# Fitting a two-helix minibinder to an HD domain protein

An isoleucine sits on a loop of our target, an HD domain-containing protein from Psychromonas, where its branched, oily side chain meets both helices of a 63-residue minibinder.

Target sequence: MNDISRIKNLAIDRYHGDRLGDNGPAHWDRAWENAKVLIPITKANATVVQLFCYLHDCCAVHDGHEPEHGPAAAFFIKQNKKLFSFLSALEFKLLVDACAGHTFHQLSQSPTIGTCWDADRLDLGRFGIYPQDAFFSTQAAKNPAIIERAYQNSIA

Starting binder: MSRRRRRRLRRRLAKALEILEWEMSVLEEAIESGASPDRVEKLAESLAKAIESVVEHARRKLR

The predicted pose of the binder on its target:
Amino acid sequence: MNDISRIKNLAIDRYHGDRLGDNGPAHWDRAWENAKVLIPITKANATVVQLFCYLHDCCAVHDGHEPEHGPAAAFFIKQNKKLFSFLSALEFKLLVDACAGHTFHQLSQSPTIGTCWDADRLDLGRFGIYPQDAFFSTQAAKNPAIIERAYQNSIA
Amino acid sequence: MSRRRRRRLRRRLAKALEILEWEMSVLEEAIESGASPDRVEKLAESLAKAIESVVEHARRKLR
Repeated sequence: MNDISRIKNLAIDRYHGDRLGDNGPAHWDRAWENAKVLIPITKANATVVQLFCYLHDCCAVHDGHEPEHGPAAAFFIKQNKKLFSFLSALEFKLLVDACAGHTFHQLSQSPTIGTCWDADRLDLGRFGIYPQDAFFSTQAAKNPAIIERAYQNSIA
Repeated sequence: MSRRRRRRLRRRLAKALEILEWEMSVLEEAIESGASPDRVEKLAESLAKAIESVVEHARRKLR
């Protein structure tokens, strides 16, 4: 089992929210599916983006308004630094920063952090929201076909 | 509807309202910054559609 799969399994095993809820593992997988479409265009660091998808909500305790779960995920990652020894120092910092900031209404000029947040926000249909261009950091995520496909997957 | 399902719906609606507030702030910022009438109209239409979608989504879950 590679490092990313091990970390995904850890995130699932320690998840304290509703595993069948809006922020649970099914959302993590859809975010990664969105990211896979974006990464070839944005040239984001794929390892960081994949880890973000599996970790960004891993500290959520419910599916409502809880912006502190972003910083909590970042704290979890920092407290478990040994699990991320395969990352460079820059990759680790990007992952921590992407998780910490993802629950706040902001955009990033980092291709990697921007791709993380866009992949997540493309799944907003799970809450009944059609994602709009203003929510996205990257031009890649503003593509109507990408948005529509992600929306349909999020409401299925 | 069970007590657990009602709590889940309430939290989902609260999250949806948080995101609608963000969309409203985007519209407010566009107006304050002097964005074009076309840009402001597109943002207002997007917000109206988002509100409608949240309402319809809530109706399905309450049935």

That isoleucine is the target's I129. The binder's first helix runs past it, reaching from the target's acidic D18 and D22 to Q132 and F135, while the second helix touches the target at G128 and I129.

All structures and binding effects here come from computer models, not measurements. Each mutant is built on the best sequence so far, the working design, and compared with it.

## 1. E23Y and S46G

Together, E23Y and S46G are predicted to make the binder bind better. On helix 1, tyrosine gives up glutamate's hydrogen bond to the target's Q132 but still rests against Q132 and F135. On helix 2, position 46 only grazes this patch before and after. An aromatic ring may suit F135, and glycine may leave it room, though their effects cannot be separated. Both replacements are kept.

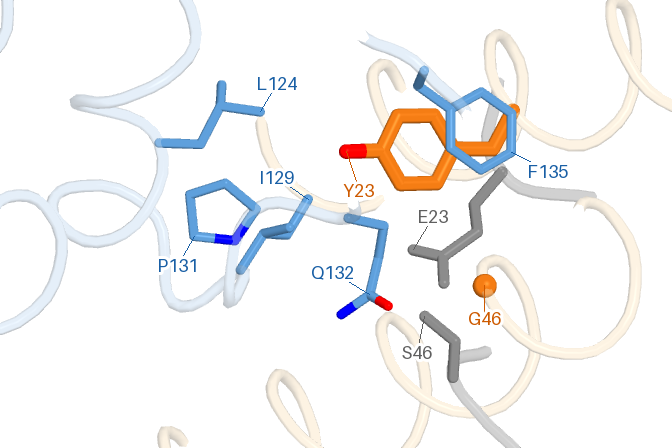
E23Y and S46G near the target's Q132 and F135, with old side chains in gray, new ones in orange and target residues in blue. In every panel, a dashed line is a polar contact in that particular model; the discussion ignores those that don't recur across predictions.

## 2. E18R and I19Q

Modeling suggests that with E18R and I19Q the binder retains about the same affinity. Arginine loses glutamate's hydrogen bond to the target's H65 but stays against it, and glutamine takes over isoleucine's contacts with the target's L124 and I129. These helix 1 positions seem tolerant of quite different chemistry. The working design is unchanged.

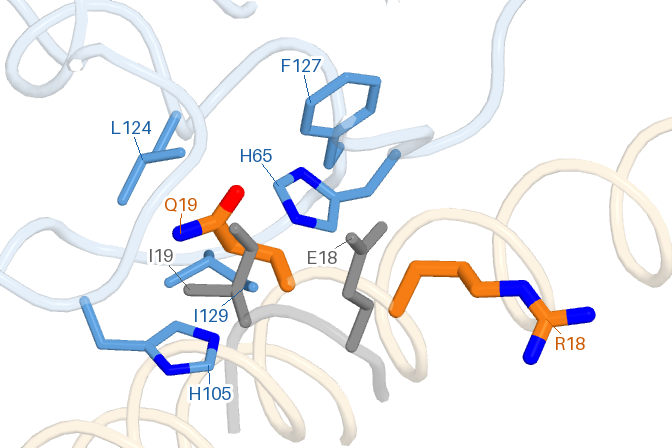
E18R and I19Q with the target's H65, H105, L124, F127 and I129.

## 3. R39Q and K49A

The affinity of the R39Q and K49A mutant is estimated to be far lower than the working design's. On helix 2, R39 donates a hydrogen bond to the target's A134 backbone, and K49 brushes the target's Q132. Neither new side chain holds a contact, and the binder's L43 also leaves A134. Arginine's long reach may help secure this end of the helix. The pair is dropped.

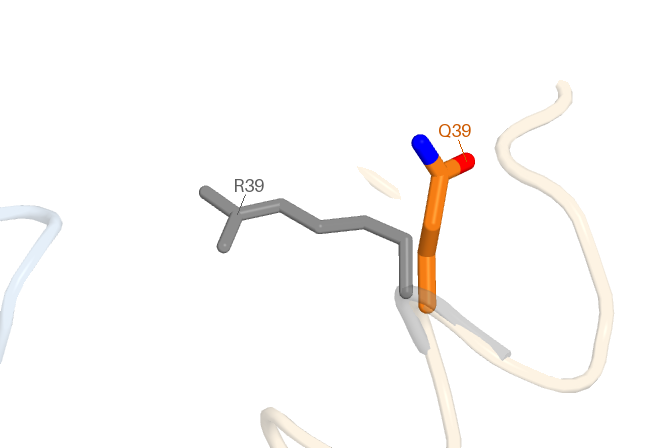
R39Q, with the old binder overlaid on the new pose and no target residue near enough to draw.

## 4. K15N and E21R

Applying K15N and E21R yields a binder predicted to be tighter. Like the lysine before it, N15 on helix 1 lies against the target's F127, but its short amide also hydrogen-bonds to the target backbone at D63 and H65. Position 21 has no lasting target contact in either form. The new bonds are a plausible explanation, although the charge reversal could act indirectly. Both replacements join the working design.

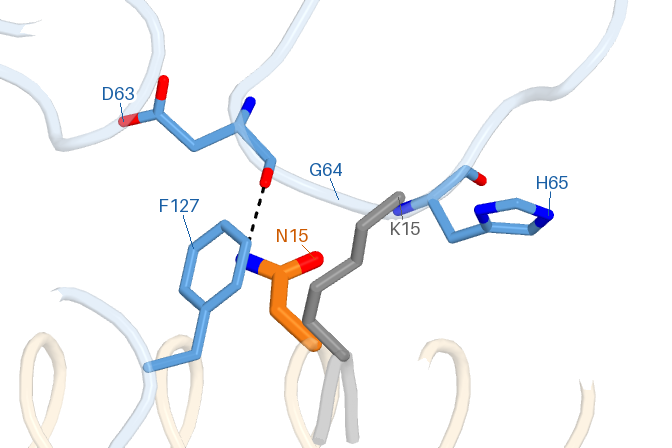
K15N beside the target's D63, G64, H65 and F127.

## 5. K42E and A50R

With K42E and A50R, the binder ends up binding far worse in the model. On helix 2, glutamate loses lysine's faint contact with the target's A134. A50 lightly touches the target's I129 and Q132, whereas arginine hydrogen-bonds to the backbone of Y130 and P131. Meanwhile, the binder's L43 comes away from the target's A134 and F135, so accommodating arginine may cost more than its bonds return. Neither replacement is kept.

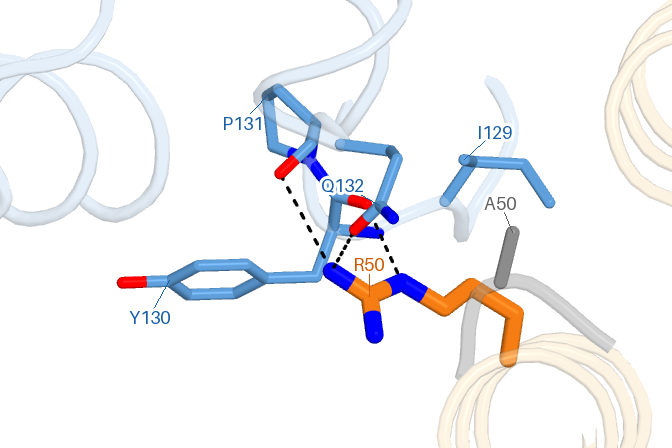
A50R along the target's I129, Y130, P131 and Q132.

## 6. K42Y and L47I

Compared with the working design, K42Y and L47I produce looser predicted binding. Position 42 trades a glancing contact with the target's A134 for equally light ones with Q132 and D133, and position 47 loses its slight touch on the target's F135. The binder shifts on the surface, and its L43 again leaves A134. These marginal helix 2 residues may influence how the whole binder sits. The mutant is set aside.

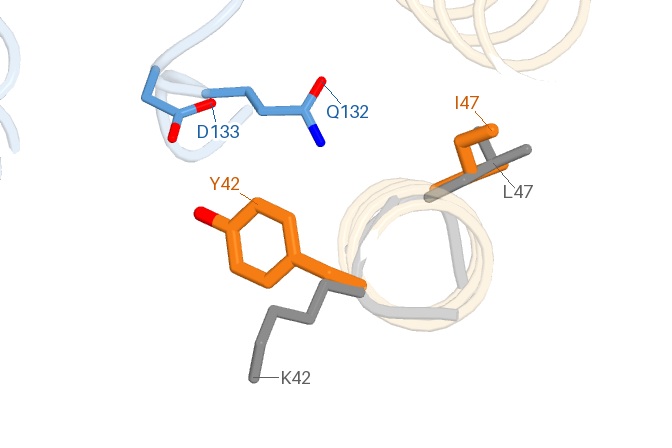
K42Y and L47I near the target's Q132 and D133, with the old binder overlaid on the new pose.

## 7. E18P and I19S

E18P and I19S make little difference to predicted binding. Proline abandons the target's H65, and serine only skims L124 and I129, where isoleucine sat snugly. Proline also tends to disrupt helices, so the local changes do not explain the tie. New contacts elsewhere, including a backbone hydrogen bond between the binder's V54 and the target's G128, may compensate. The working design stays.

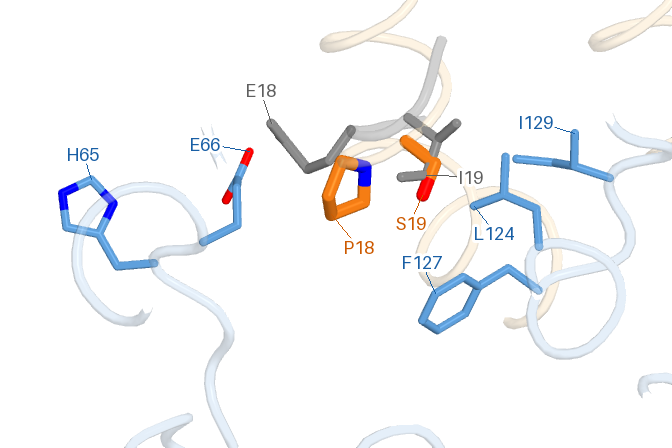
E18P and I19S with the target's H65, E66, L124, F127 and I129.

## 8. G46L and S53F

Modeling suggests that G46L and S53F cost the binder a great deal of affinity. On helix 2, S53 hydrogen-bonds to the target backbone at G128 and Y130. Phenylalanine has no hydroxyl to offer and merely brushes the target's G128 and Y151, while L46 only grazes Q132. Lost hydrogen bonds, added bulk or both could be responsible. G46 and S53 remain.

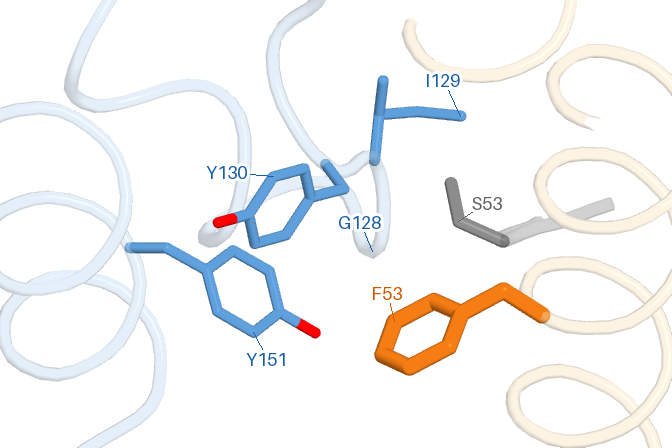
S53F beside the target's G128, I129, Y130 and Y151.

## 9. W22G and H57F

The W22G and H57F mutant has a higher estimated affinity than the working design. On helix 1, glycine surrenders tryptophan's contacts with the target's H105 and R121 and its hydrogen bond to the F104 backbone. On helix 2, phenylalanine keeps histidine's contact with the target's G128 and adds F127. The binder's R12 also gains contact with F127 and the target's R126 backbone. Better packing around F127 may outweigh the missing tryptophan. Both replacements are carried forward.

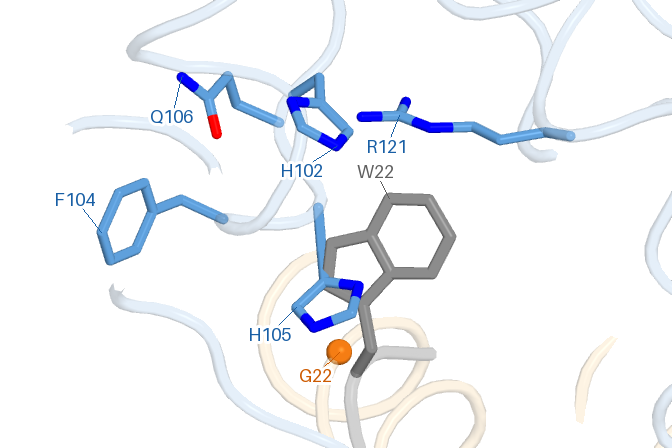
W22G with the target's H102, F104, H105, Q106 and R121.

## 10. R12H and A16V

Introducing R12H and A16V yields a much looser binder in the model. On helix 1, R12 forms a salt bridge with the target's D22 and a hydrogen bond to the R126 backbone. Histidine loses both, bonding to the F127 backbone instead. A16 nestles against the target's F127 and I129, but valine keeps only F127. Helix 2 loses contacts too, so valine may be wedging the binder away. Both are discarded.

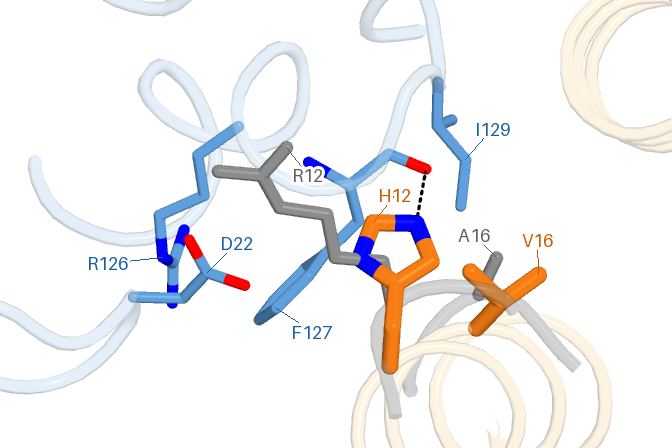
R12H and A16V near the target's D22, R126, F127 and I129.

## 11. R12T and N15K

As for R12T and N15K, the binder is expected to bind about as well as before. Threonine replaces the salt bridge to the target's D22 with a hydrogen bond and stays against F127. Lysine loses asparagine's bond to the target's D63 backbone but rests on G64 and F127. Apparently neither R12 nor N15 is indispensable, at least in this combination. The working design keeps both anyway.

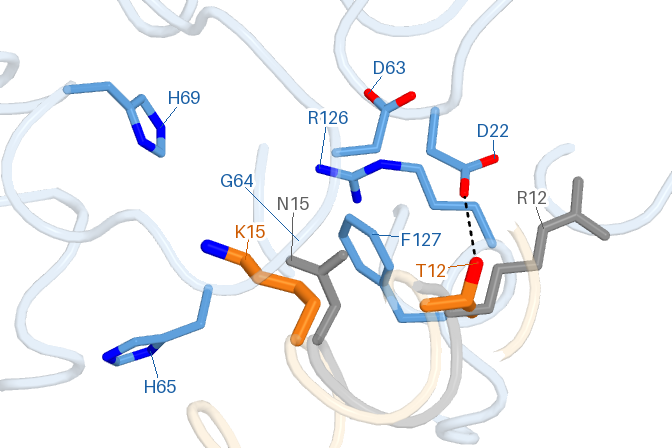
R12T and N15K among the target's D22, D63, G64, H65, R126 and F127.

## 12. R11F and F57I

Relative to the working design, R11F and F57I produce weaker computed binding. On helix 1, phenylalanine keeps arginine's contact with the target's D63 and adds G64. At position 57, isoleucine hardly reaches the target's F127 and G128, and the binder's S53 loses its bond to G128. A flat ring probably covers this spot better than a branched chain. The pair is not retained.

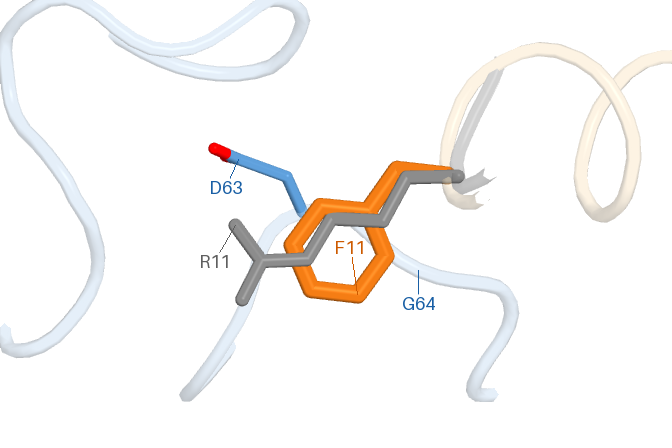
R11F next to the target's D63 and G64.

## 13. K49Q and A50V

K49Q and A50V make predicted binding far worse. Locally, both look like gains, as light touches become firmer packing of Q49 on the target's Q132 and V50 on its I129. Elsewhere, however, the binder's S53 and E18 lose hydrogen bonds to the target's G128 and H65, respectively. As with A50R, extra bulk may disturb the surrounding fit. The working design stands.

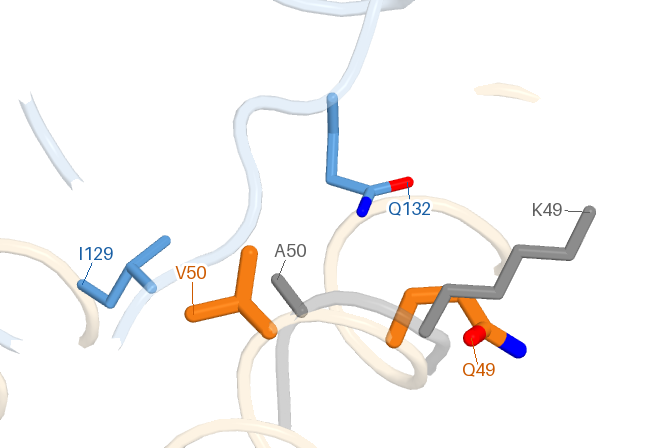
K49Q and A50V with the target's I129 and Q132.

## 14. R12E and R39W

Modeling indicates that the binder loses affinity with R12E and R39W. Glutamate puts a negative charge beside the target's D22, turning a salt bridge into likely repulsion. Tryptophan leans on the target's A134 and removes a positive charge near its K142, but lacks arginine's backbone hydrogen bond. Either replacement could explain the loss, and neither is adopted.

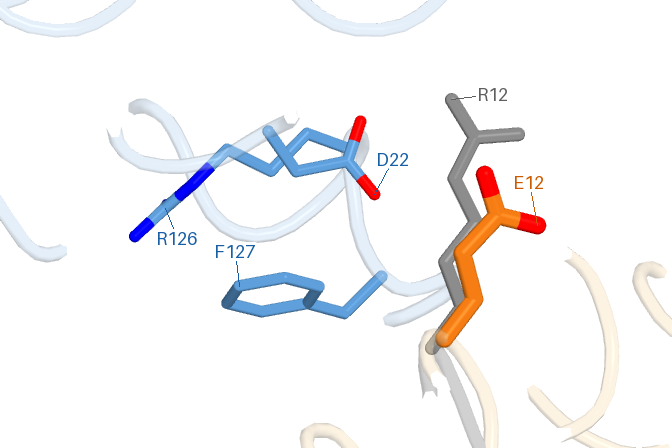
R12E near the target's D22, R126 and F127.

## 15. E18L and V26Q

Estimated affinity with E18L and V26Q is close to that of the working design. Leucine stays against the target's H65 without glutamate's hydrogen bond. Further along helix 1, glutamine preserves valine's contact with the target's F135 and bonds to the H105 backbone. The changes may offset each other, or both may matter little. Nothing is carried forward.

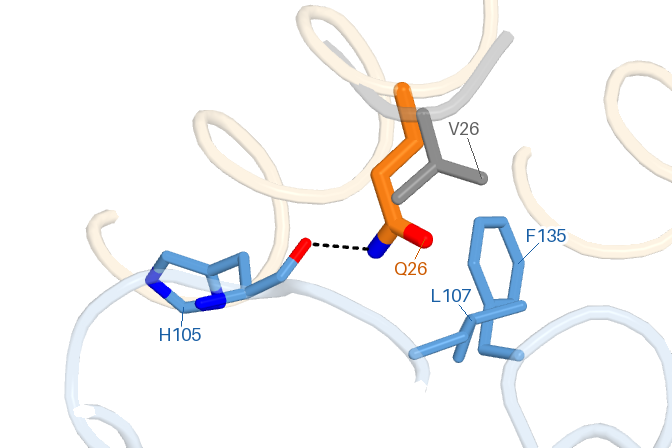
V26Q beside the target's H105, L107 and F135.

## 16. N15L and F57G

N15L and F57G yield a binder predicted to be far looser. Leucine touches the target's G64 and F127 but cannot reproduce asparagine's hydrogen bond to D63. Glycine loses all of F57's packing on the target's F127 and G128. Since mutant 11 tolerates losing the D63 bond, the missing ring is the likelier cause, though it is not tested alone. Both are rejected.

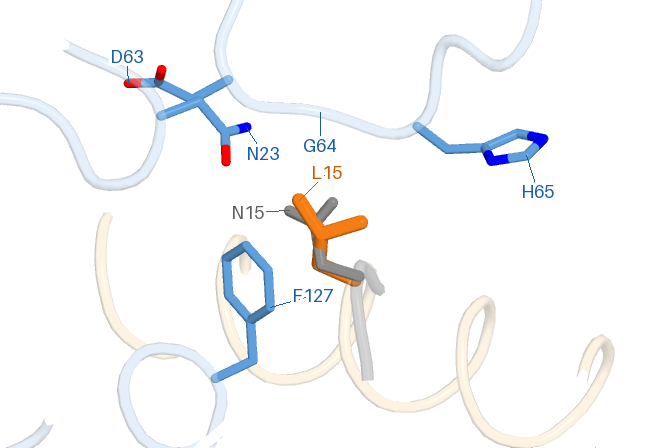
N15L with the target's N23, D63, G64, H65 and F127.

## The final design

The best design is mutant 9, which carries E23Y, S46G, K15N, E21R, W22G and H57F and is predicted to bind far better than the start. Its interface is modelled with confidence, though real binding is unknown.

Final sequence: MSRRRRRRLRRRLANALEILRGYMSVLEEAIESGASPDRVEKLAEGLAKAIESVVEFARRKLR

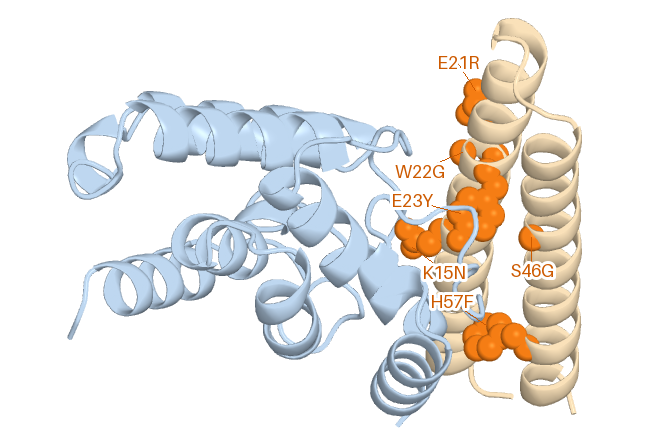
The final complex, with the target in pale blue, the binder in pale orange and side chains that differ from the start as orange spheres.

## What this target wants

The predictions favor a binder that grips the target's stretch from F127 to F135 with both helices. Because replacements come in pairs, each positional preference is an inference.

At one end, they favor an aromatic ring at binder position 57 against the target's F127 and G128, with the binder's nonpolar A16, L20 and V54 around I129. At the other, they favor the binder's Y23 and L43 against the target's F135, with glycine at 46.

Hydrogen bonds to the target backbone appear valuable, from a small hydroxyl at binder position 53 and a long arginine at 39. Position 12 suits a partner for the target's D22, such as arginine, or threonine alongside K15. Asparagine at 15 looks useful but replaceable, and positions 18 and 19 are permissive.

The predictions argue against enlarging the binder's A50, adding bulk at 16, 46 or 53, removing the ring at 57, or placing an acid opposite the target's D22. Changes at the binder's K42 and K49 also accompany only losses. A new contact is worth judging by what it displaces elsewhere.